# Mutating a minibinder against a WD40-like beta propeller repeat

The target was a bacterial WD40-like Beta Propeller Repeat protein.

Target sequence: MSAAVNQGKYIAHPFVAPDESYLMWDAEKDGESTPDIYISFRQQDGSWGEAINMGDTINTPLYEQRPKVTPDGKYLFFWKGDVKTRDDGSRYVVGSPYWVDAKIIETLRPKE

Starting binder sequence: GIEIYVNLNPLQKIKDPRLKKWMLEYILDMAREYGPEPRLILEFKFDGKNYEAYFIARFDENGNYFVDLYKIKEKQ

Here is the predicted structure of the unmutated complex.
Amino acid sequence: MSAAVNQGKYIAHPFVAPDESYLMWDAEKDGESTPDIYISFRQQDGSWGEAINMGDTINTPLYEQRPKVTPDGKYLFFWKGDVKTRDDGSRYVVGSPYWVDAKIIETLRPKE
Amino acid sequence: GIEIYVNLNPLQKIKDPRLKKWMLEYILDMAREYGPEPRLILEFKFDGKNYEAYFIARFDENGNYFVDLYKIKEKQ
Repeated sequence: MSAAVNQGKYIAHPFVAPDESYLMWDAEKDGESTPDIYISFRQQDGSWGEAINMGDTINTPLYEQRPKVTPDGKYLFFWKGDVKTRDDGSRYVVGSPYWVDAKIIETLRPKE
Repeated sequence: GIEIYVNLNPLQKIKDPRLKKWMLEYILDMAREYGPEPRLILEFKFDGKNYEAYFIARFDENGNYFVDLYKIKEKQ
């Protein structure tokens, strides 16, 4: 991934669009306590543009991870969850897959 | 392995059977990152009642997966 998309403490779970026009991932940026989902659009010179936080419709104080678009292009899926600790110190994961209309991606695409 | 509780209730609105299959595979891909035999506890509603289905997921050397249901219980 380019320097533009590597703006954080942790970067994981990249998804490249089938036409390679955009890239999504989750990352925990400096000053954030949980991962959020980001997108970058391929620029005319073939490089990736600046990372764009995908907004409050998707990103919350919970963990948002593993963005993927369905093969038909209609839906953006992501994991929304948390890691919990039991009284005995053991940990477990809770969460759900969530989905939104993939058209949200085009609302974020930069204009020329 | 680690226990992963997945709430399926938000996704029960999805009616497309191909999307449901893709969603199951999505959950398994996520679980694969938590260790060799993660336990998936799928929480769902059926016929007005809440249930938990307990699976052990196993992954072979070729990337195939197997899930073994070992318990179903109604949530209190």

All structures and binding outcomes described here were computed, and none was measured.

## Tyr5 to Asn, Pro10 to Asp and Tyr26 to Ile

Once these mutations were made, the predicted interaction was severely undermined compared with the starting design, the first baseline. No reliable pose emerged. The binder's Tyr5, on its first strand, had rested against the target's Tyr92 and Val94, while Pro10, in its first helix, only grazed the target. Tyr26, in its second helix, had hydrogen-bonded to the backbone of the target's Arg66 and Trp79. Losing both aromatic rings plausibly removed too much contact surface.

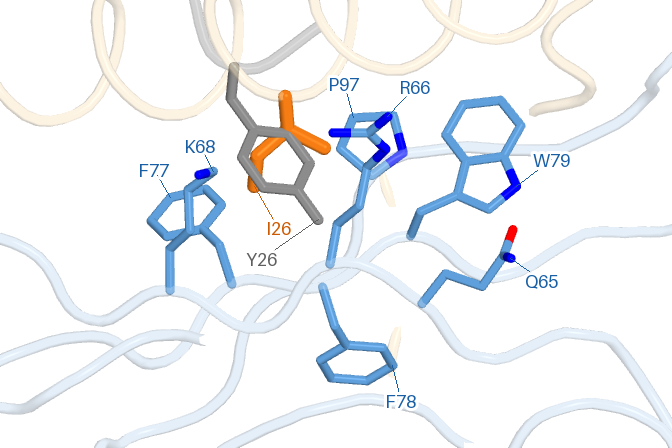
Tyr26 to Ile, with the old side chain gray, the new one orange and target residues, including Arg66, Trp79 and Pro97, blue. Only one of the repeated predictions is pictured each time, with dashes for its possible hydrogen bonds; the discussion ignores those that don't recur across predictions.

## Leu11 to Phe and Tyr26 to Phe

These mutations were expected to leave affinity intact, and the baseline stayed. The binder's Phe11, in the first helix, added the target's Trp99 to its Pro97 contact. Phe26 lacked the hydroxyl for tyrosine's hydrogen bonds but lay against the target's Phe77, Phe78 and Trp79, suggesting that the ring mattered more than the hydroxyl.

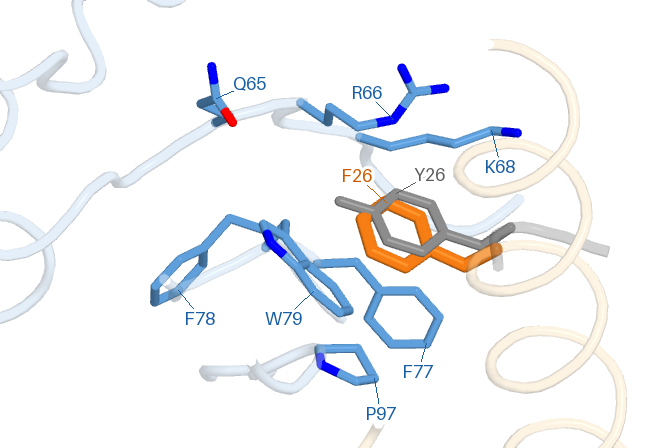
Tyr26 to Phe near the target's Arg66, Phe77, Phe78 and Trp79.

## Glu3 to Asp and Tyr5 to Ile

This pair in the binder's first strand strongly disfavored predicted binding. Yet Asp3 kept the salt bridge to the target's Arg86, Ile5 still met the target's Tyr92 and Val94, and the backbone hydrogen bonds pairing the two proteins' strands survived. The contacts did not explain the drop.

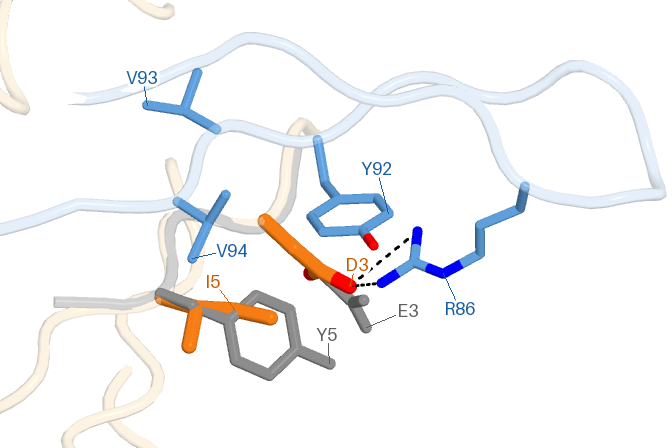
Glu3 to Asp and Tyr5 to Ile beside the target's Arg86, Tyr92 and Val94.

## Glu3 to Thr, Tyr5 to Asn and Glu33 to Asp

With these mutations, the modelled interaction was greatly weakened, and the binder's placement became uncertain. Threonine could not reproduce Glu3's salt bridge, and asparagine offered little of Tyr5's nonpolar surface. Aspartate shortened the second-helix side chain that had reached the target's His13 and Arg66. Any of these could have contributed.

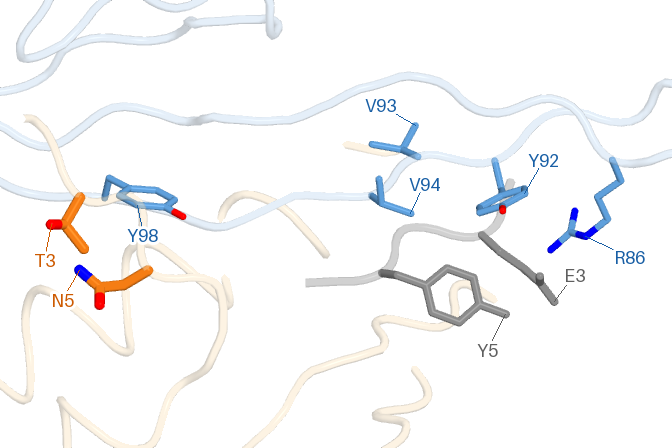
Glu3 to Thr and Tyr5 to Asn, laid onto the baseline pose near the target's Arg86, Tyr92 and Val94.

## Ile14 to Leu, Leu19 to Met and Glu33 to Lys

This variant was expected to bind about as well as the baseline, which was retained. The binder's Leu14, in a loop, kept the target's Phe77 and Trp99 and added Tyr75. Met19, in the second helix, preserved contact with the target's Thr70 and Tyr75. Both remained suitably hydrophobic. Lys33 gave up the salt bridge to the target's Arg66, so that bridge seemed dispensable here.

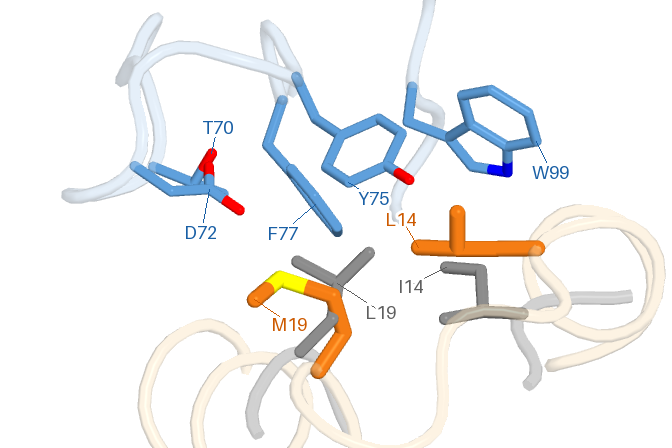
Ile14 to Leu and Leu19 to Met near the target's Thr70, Tyr75, Phe77 and Trp99.

## Glu3 to Asp and Met30 to Gly

Together these mutations heavily disfavored binding in the prediction, leaving no trustworthy pose. The binder's Met30, in the second helix, had lain against the target's Arg66 and Trp79. Glycine removes that side chain and tends to destabilize helices. However, Asp3 had already appeared in a much poorer variant, so glycine could not take all the blame.

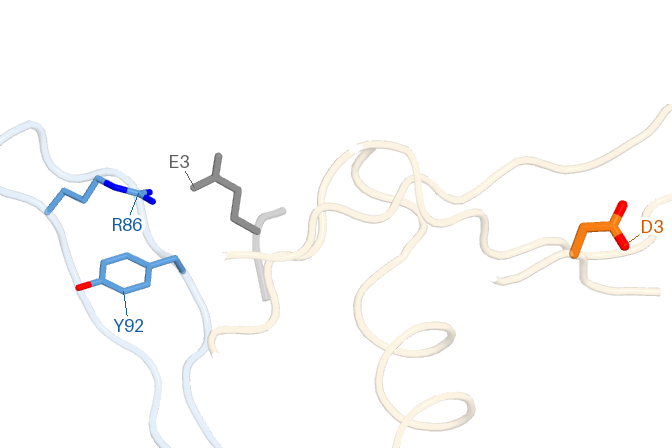
Glu3 to Asp, laid onto the baseline pose beside the target's Arg86 and Tyr92.

## Glu3 to Met, Val6 to Thr and Ile14 to Met

After these substitutions, the computed interaction was badly undermined and no dependable complex formed. Met3 had no charge to offer the target's Arg86. Thr6 put a hydroxyl where the binder's strand had touched the target's Trp79. Met14 stayed hydrophobic and looked the mildest change, though its effect was not isolated.

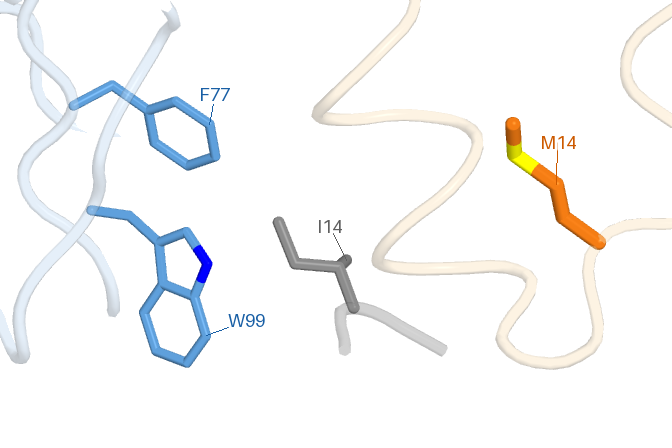
Ile14 to Met, laid onto the baseline pose near the target's Phe77 and Trp99.

## Tyr5 to Trp and Asn7 to Tyr

These strand mutations were expected to leave affinity essentially unchanged, and neither was kept. The binder's Trp5 preserved tyrosine's contacts, consistent with a preference for an aromatic ring there. Tyr7 traded a hydrogen bond with the target's Ser96 for contact with Val94 and Gly95. The backbone pairing persisted.

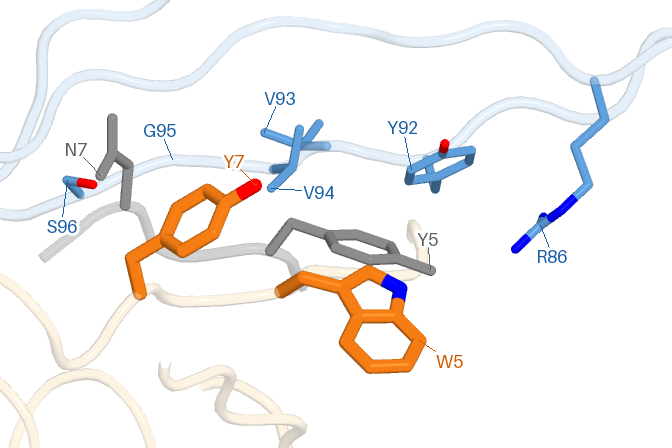
Tyr5 to Trp and Asn7 to Tyr along the target's Tyr92, Val94, Gly95 and Ser96.

## Glu3 to Ile, Leu19 to Glu and Tyr26 to Phe

This combination disfavored predicted binding. Ile3 kept its backbone hydrogen bond but lost the salt bridge to the target's Arg86. The binder's Glu19 gained a bridge to the target's Lys74 but also approached the target's like-charged Asp72. Since Phe26 had been tolerated earlier, the other two mutations were the likelier causes.

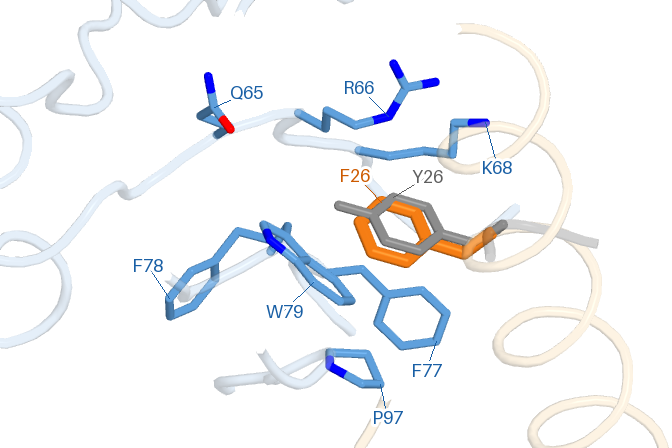
Tyr26 to Phe among the target's Arg66, Lys68, Trp79 and Pro97.

## Leu11 to Tyr and Trp22 to Phe

Once these mutations were made, the predicted interaction was preserved, and the baseline stood. The binder's Tyr11 lost the target's Pro97 and found no stable partner. Phe22, in the second helix, lost the target's Lys68 but still covered Thr70, Pro71 and Phe77, so a smaller ring apparently sufficed.

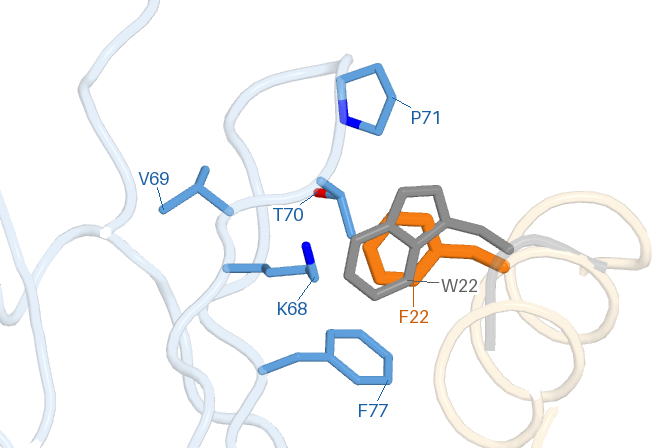
Trp22 to Phe against the target's Lys68, Thr70, Pro71 and Phe77.

## Val6 to Ser, Ile14 to Asp and Met30 to Arg

These mutations were expected to lower affinity sharply, and the binder could not be placed reliably. All replaced hydrophobic binder residues that had touched the target's Trp79, Phe77 or Trp99. Arg30 would also have brought positive charge toward the target's Arg66, making repulsion one possible cause.

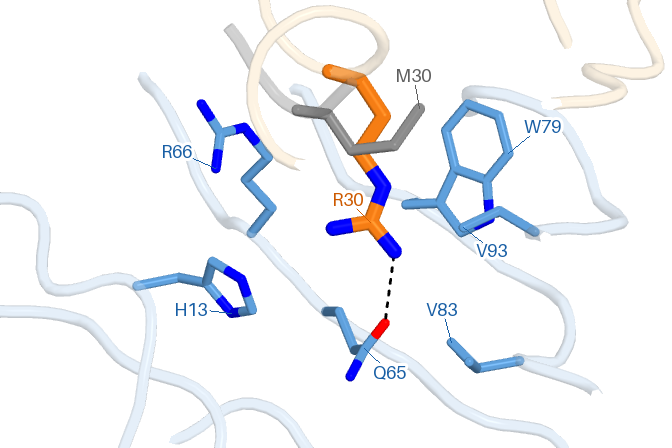
Met30 to Arg near the target's His13, Gln65, Arg66 and Trp79.

## Val6 to Thr and Leu19 to Val

This pair strongly disfavored modelled binding, with no convincing pose. Valine is shorter than leucine and less suited to helices, so the binder's Val19 may have fallen short of the target's Tyr75. A polar residue at binder position 6 again accompanied a large loss, hinting that this position needed to stay nonpolar.

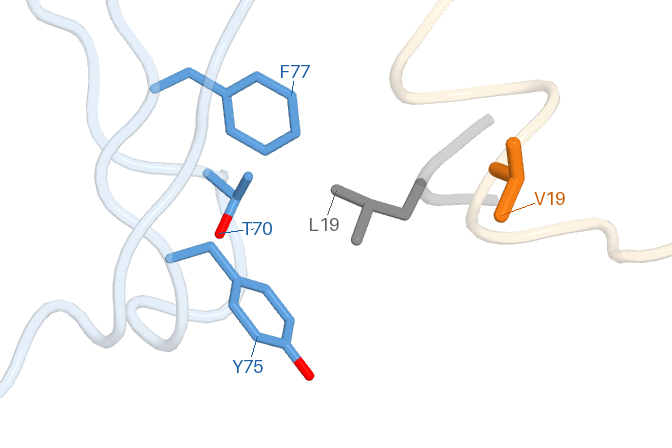
Leu19 to Val, laid onto the baseline pose near the target's Thr70, Tyr75 and Phe77.

## Asn7 to Asp and Met23 to Tyr

With these mutations, the predicted interaction was strengthened, and the variant became the baseline. In the binder's second helix, Met23 had touched only the target's Phe77, whereas Tyr23 also reached Pro97 and Trp99. Aromatic rings fit well against proline and tryptophan. Asp7 kept its backbone bond to the target's Gly95 but lost the one to Ser96. Tyr23 was thus the likelier source of the gain, although it was not tested alone.

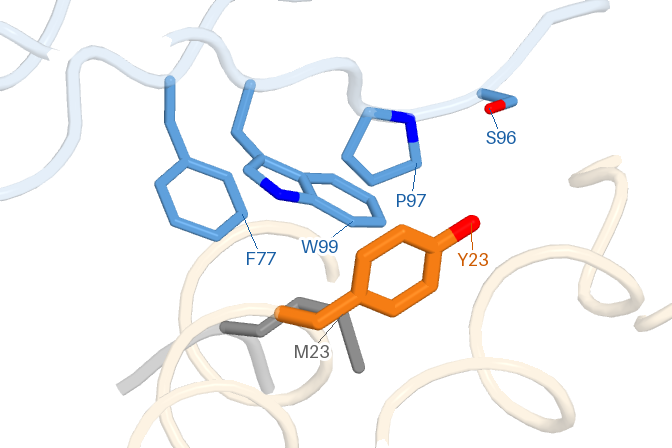
Met23 to Tyr beside the target's Phe77, Pro97 and Trp99.

## Leu11 to Tyr, Ile14 to Glu and Met30 to Gln

These mutations were expected to raise affinity further, and all were carried into the new baseline. The binder's Gln30 stayed against the target's Trp79 and added a hydrogen bond to Arg66. Glutamine's uncharged amide and methionine-like length plausibly suited this partly polar site. Binder position 11 had no lasting contact before or after, and Glu14 only brushed the target's Trp99, which Ile14 had leaned on. The binder's Asp7 also regained the target's Ser96, so credit could not be assigned cleanly.

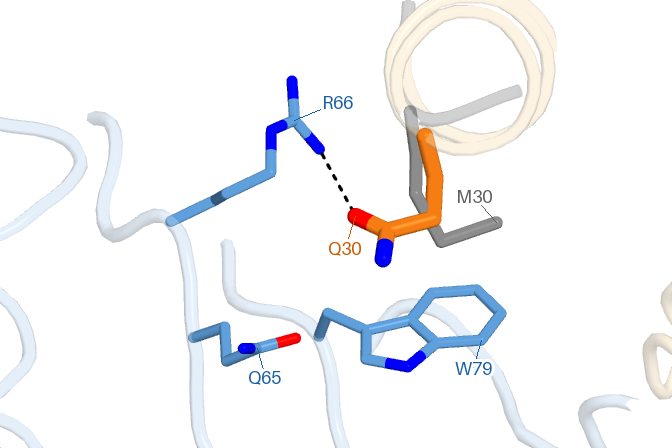
Met30 to Gln near the target's Gln65, Arg66 and Trp79.

## Trp22 to Phe and Ile27 to Leu

These second-helix mutations had a neutral influence on predicted binding and were not adopted. The binder's Phe22 lost the target's Asp72 and Tyr75 but gained Lys68. Leu27 kept the target's Pro97 and added Trp79. Both preserved the helix's hydrophobic face.

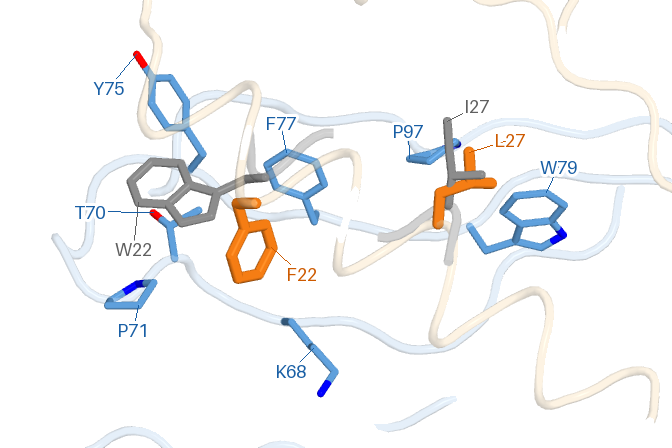
Trp22 to Phe and Ile27 to Leu near the target's Pro71, Phe77, Trp79 and Pro97.

## Tyr23 to Val and Glu33 to Asn

Once these mutations were made, the computed interaction was greatly undermined and the pose changed. The binder's Val23 touched the target's Phe77 instead of Pro97 and Trp99. Asn33 hydrogen-bonded to the target's His13 and Gln65 but lost the Arg66 salt bridge. Because Lys33 had earlier lost that bridge without evident cost, removing the ring at position 23 seemed the stronger explanation.

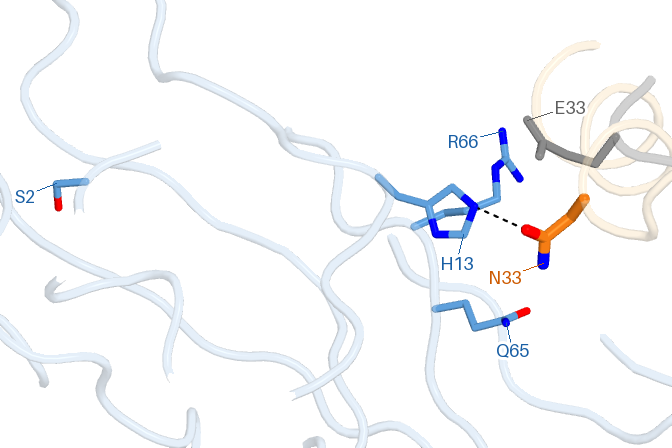
Glu33 to Asn near the target's His13, Gln65 and Arg66.

## Pro10 to Arg and Trp22 to Phe

This pair was expected to lower affinity. The binder's Arg10 touched the target's Trp99, as proline had, and Phe22 repeated its previous contacts. The contacts offered no clear reason, though proline's rigidity may have helped shape the first helix.

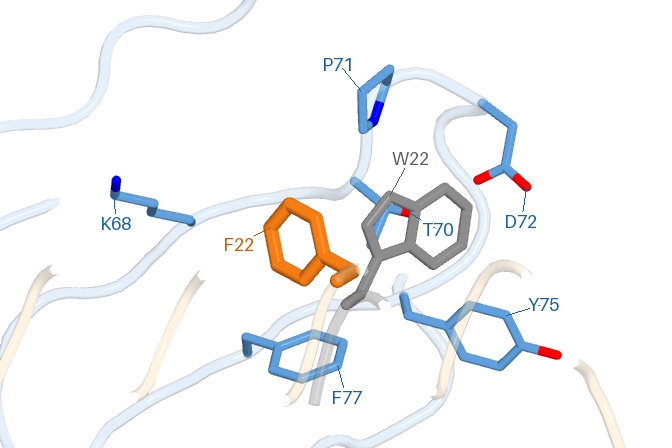
Trp22 to Phe beside the target's Lys68, Pro71, Asp72 and Tyr75.

## Trp22 to Phe and Leu28 to Tyr

These mutations markedly disfavored predicted binding. The binder's Phe22 made the same contacts again, and position 28, in the second helix, held no persistent target contact with either residue. Asp7 lost its bond to the target's Ser96, but that hardly explained so large a drop. The bulkier Tyr28 may have disturbed the binder's own fold.

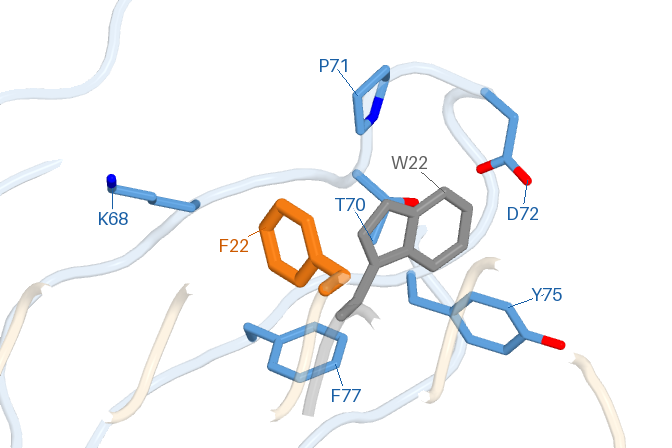
Trp22 to Phe near the target's Thr70, Pro71, Tyr75 and Phe77.

## Ile2 to Glu, Ile4 to Thr and Leu19 to Phe

After these mutations, the modelled interaction was far weaker, with no credible pose. The binder's Ile2, just before the first strand, had only skimmed the target, while Ile4 had rested on the target's Val93. Leu19 had nestled against the target's Tyr75, Phe77 and Trp99. Added polarity along the strand or crowding by Phe19 could each have been responsible.

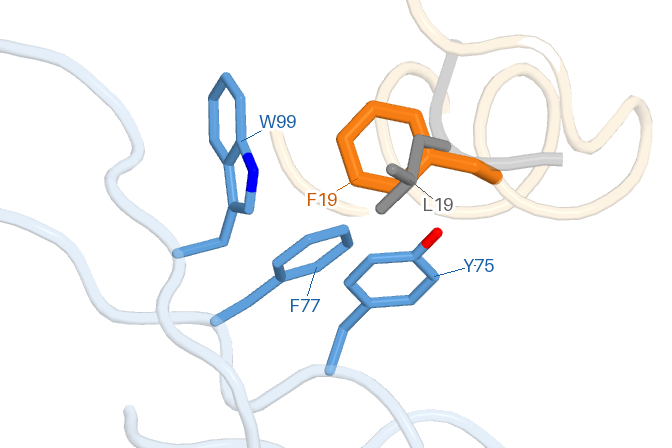
Leu19 to Phe near the target's Tyr75, Phe77 and Trp99.

## The best design and what the predictions favored

The best design carried Asn7 to Asp, Leu11 to Tyr, Ile14 to Glu, Met23 to Tyr and Met30 to Gln. It was predicted to bind far better than the start, with a confidently modelled interface.

Final binder sequence: GIEIYVDLNPYQKEKDPRLKKWYLEYILDQAREYGPEPRLILEFKFDGKNYEAYFIARFDENGNYFVDLYKIKEKQ

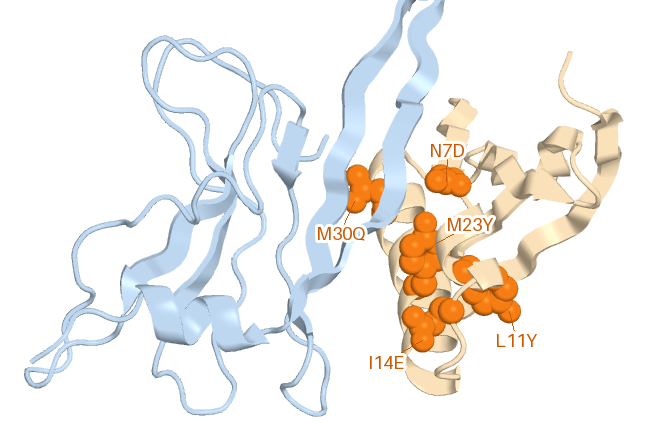
The final complex, with the target pale blue, the binder pale orange and the side chains that differ from the start as orange spheres.

The predictions favored a binder strand paired with the target's Val93 to Gly95. Along it, they preferred Glu3 facing the target's Arg86, an aromatic residue at position 5 against the target's Tyr92 and Val94, and nonpolar residues at positions 4 and 6.

On the binder's second helix, they favored leucine or methionine at position 19, rings at 22, 23 and 26, and isoleucine or leucine at 27. Together these covered the target's Pro71, Tyr75, Phe77, Trp79, Pro97 and Trp99. Farther along, the binder's Asp29, Gln30 and Glu33 offered acidic or hydrogen-bonding partners to the target's Arg66, and Tyr34 met the target's Val93. Binder positions 7 and 11 were more permissive.

Changes to avoid, as judged from variants that always combined mutations, included replacing the binder's Glu3, Pro10 or Leu28, removing the rings at 5, 23 or 26, adding polarity at 4 or 6, and placing glycine or arginine at 30.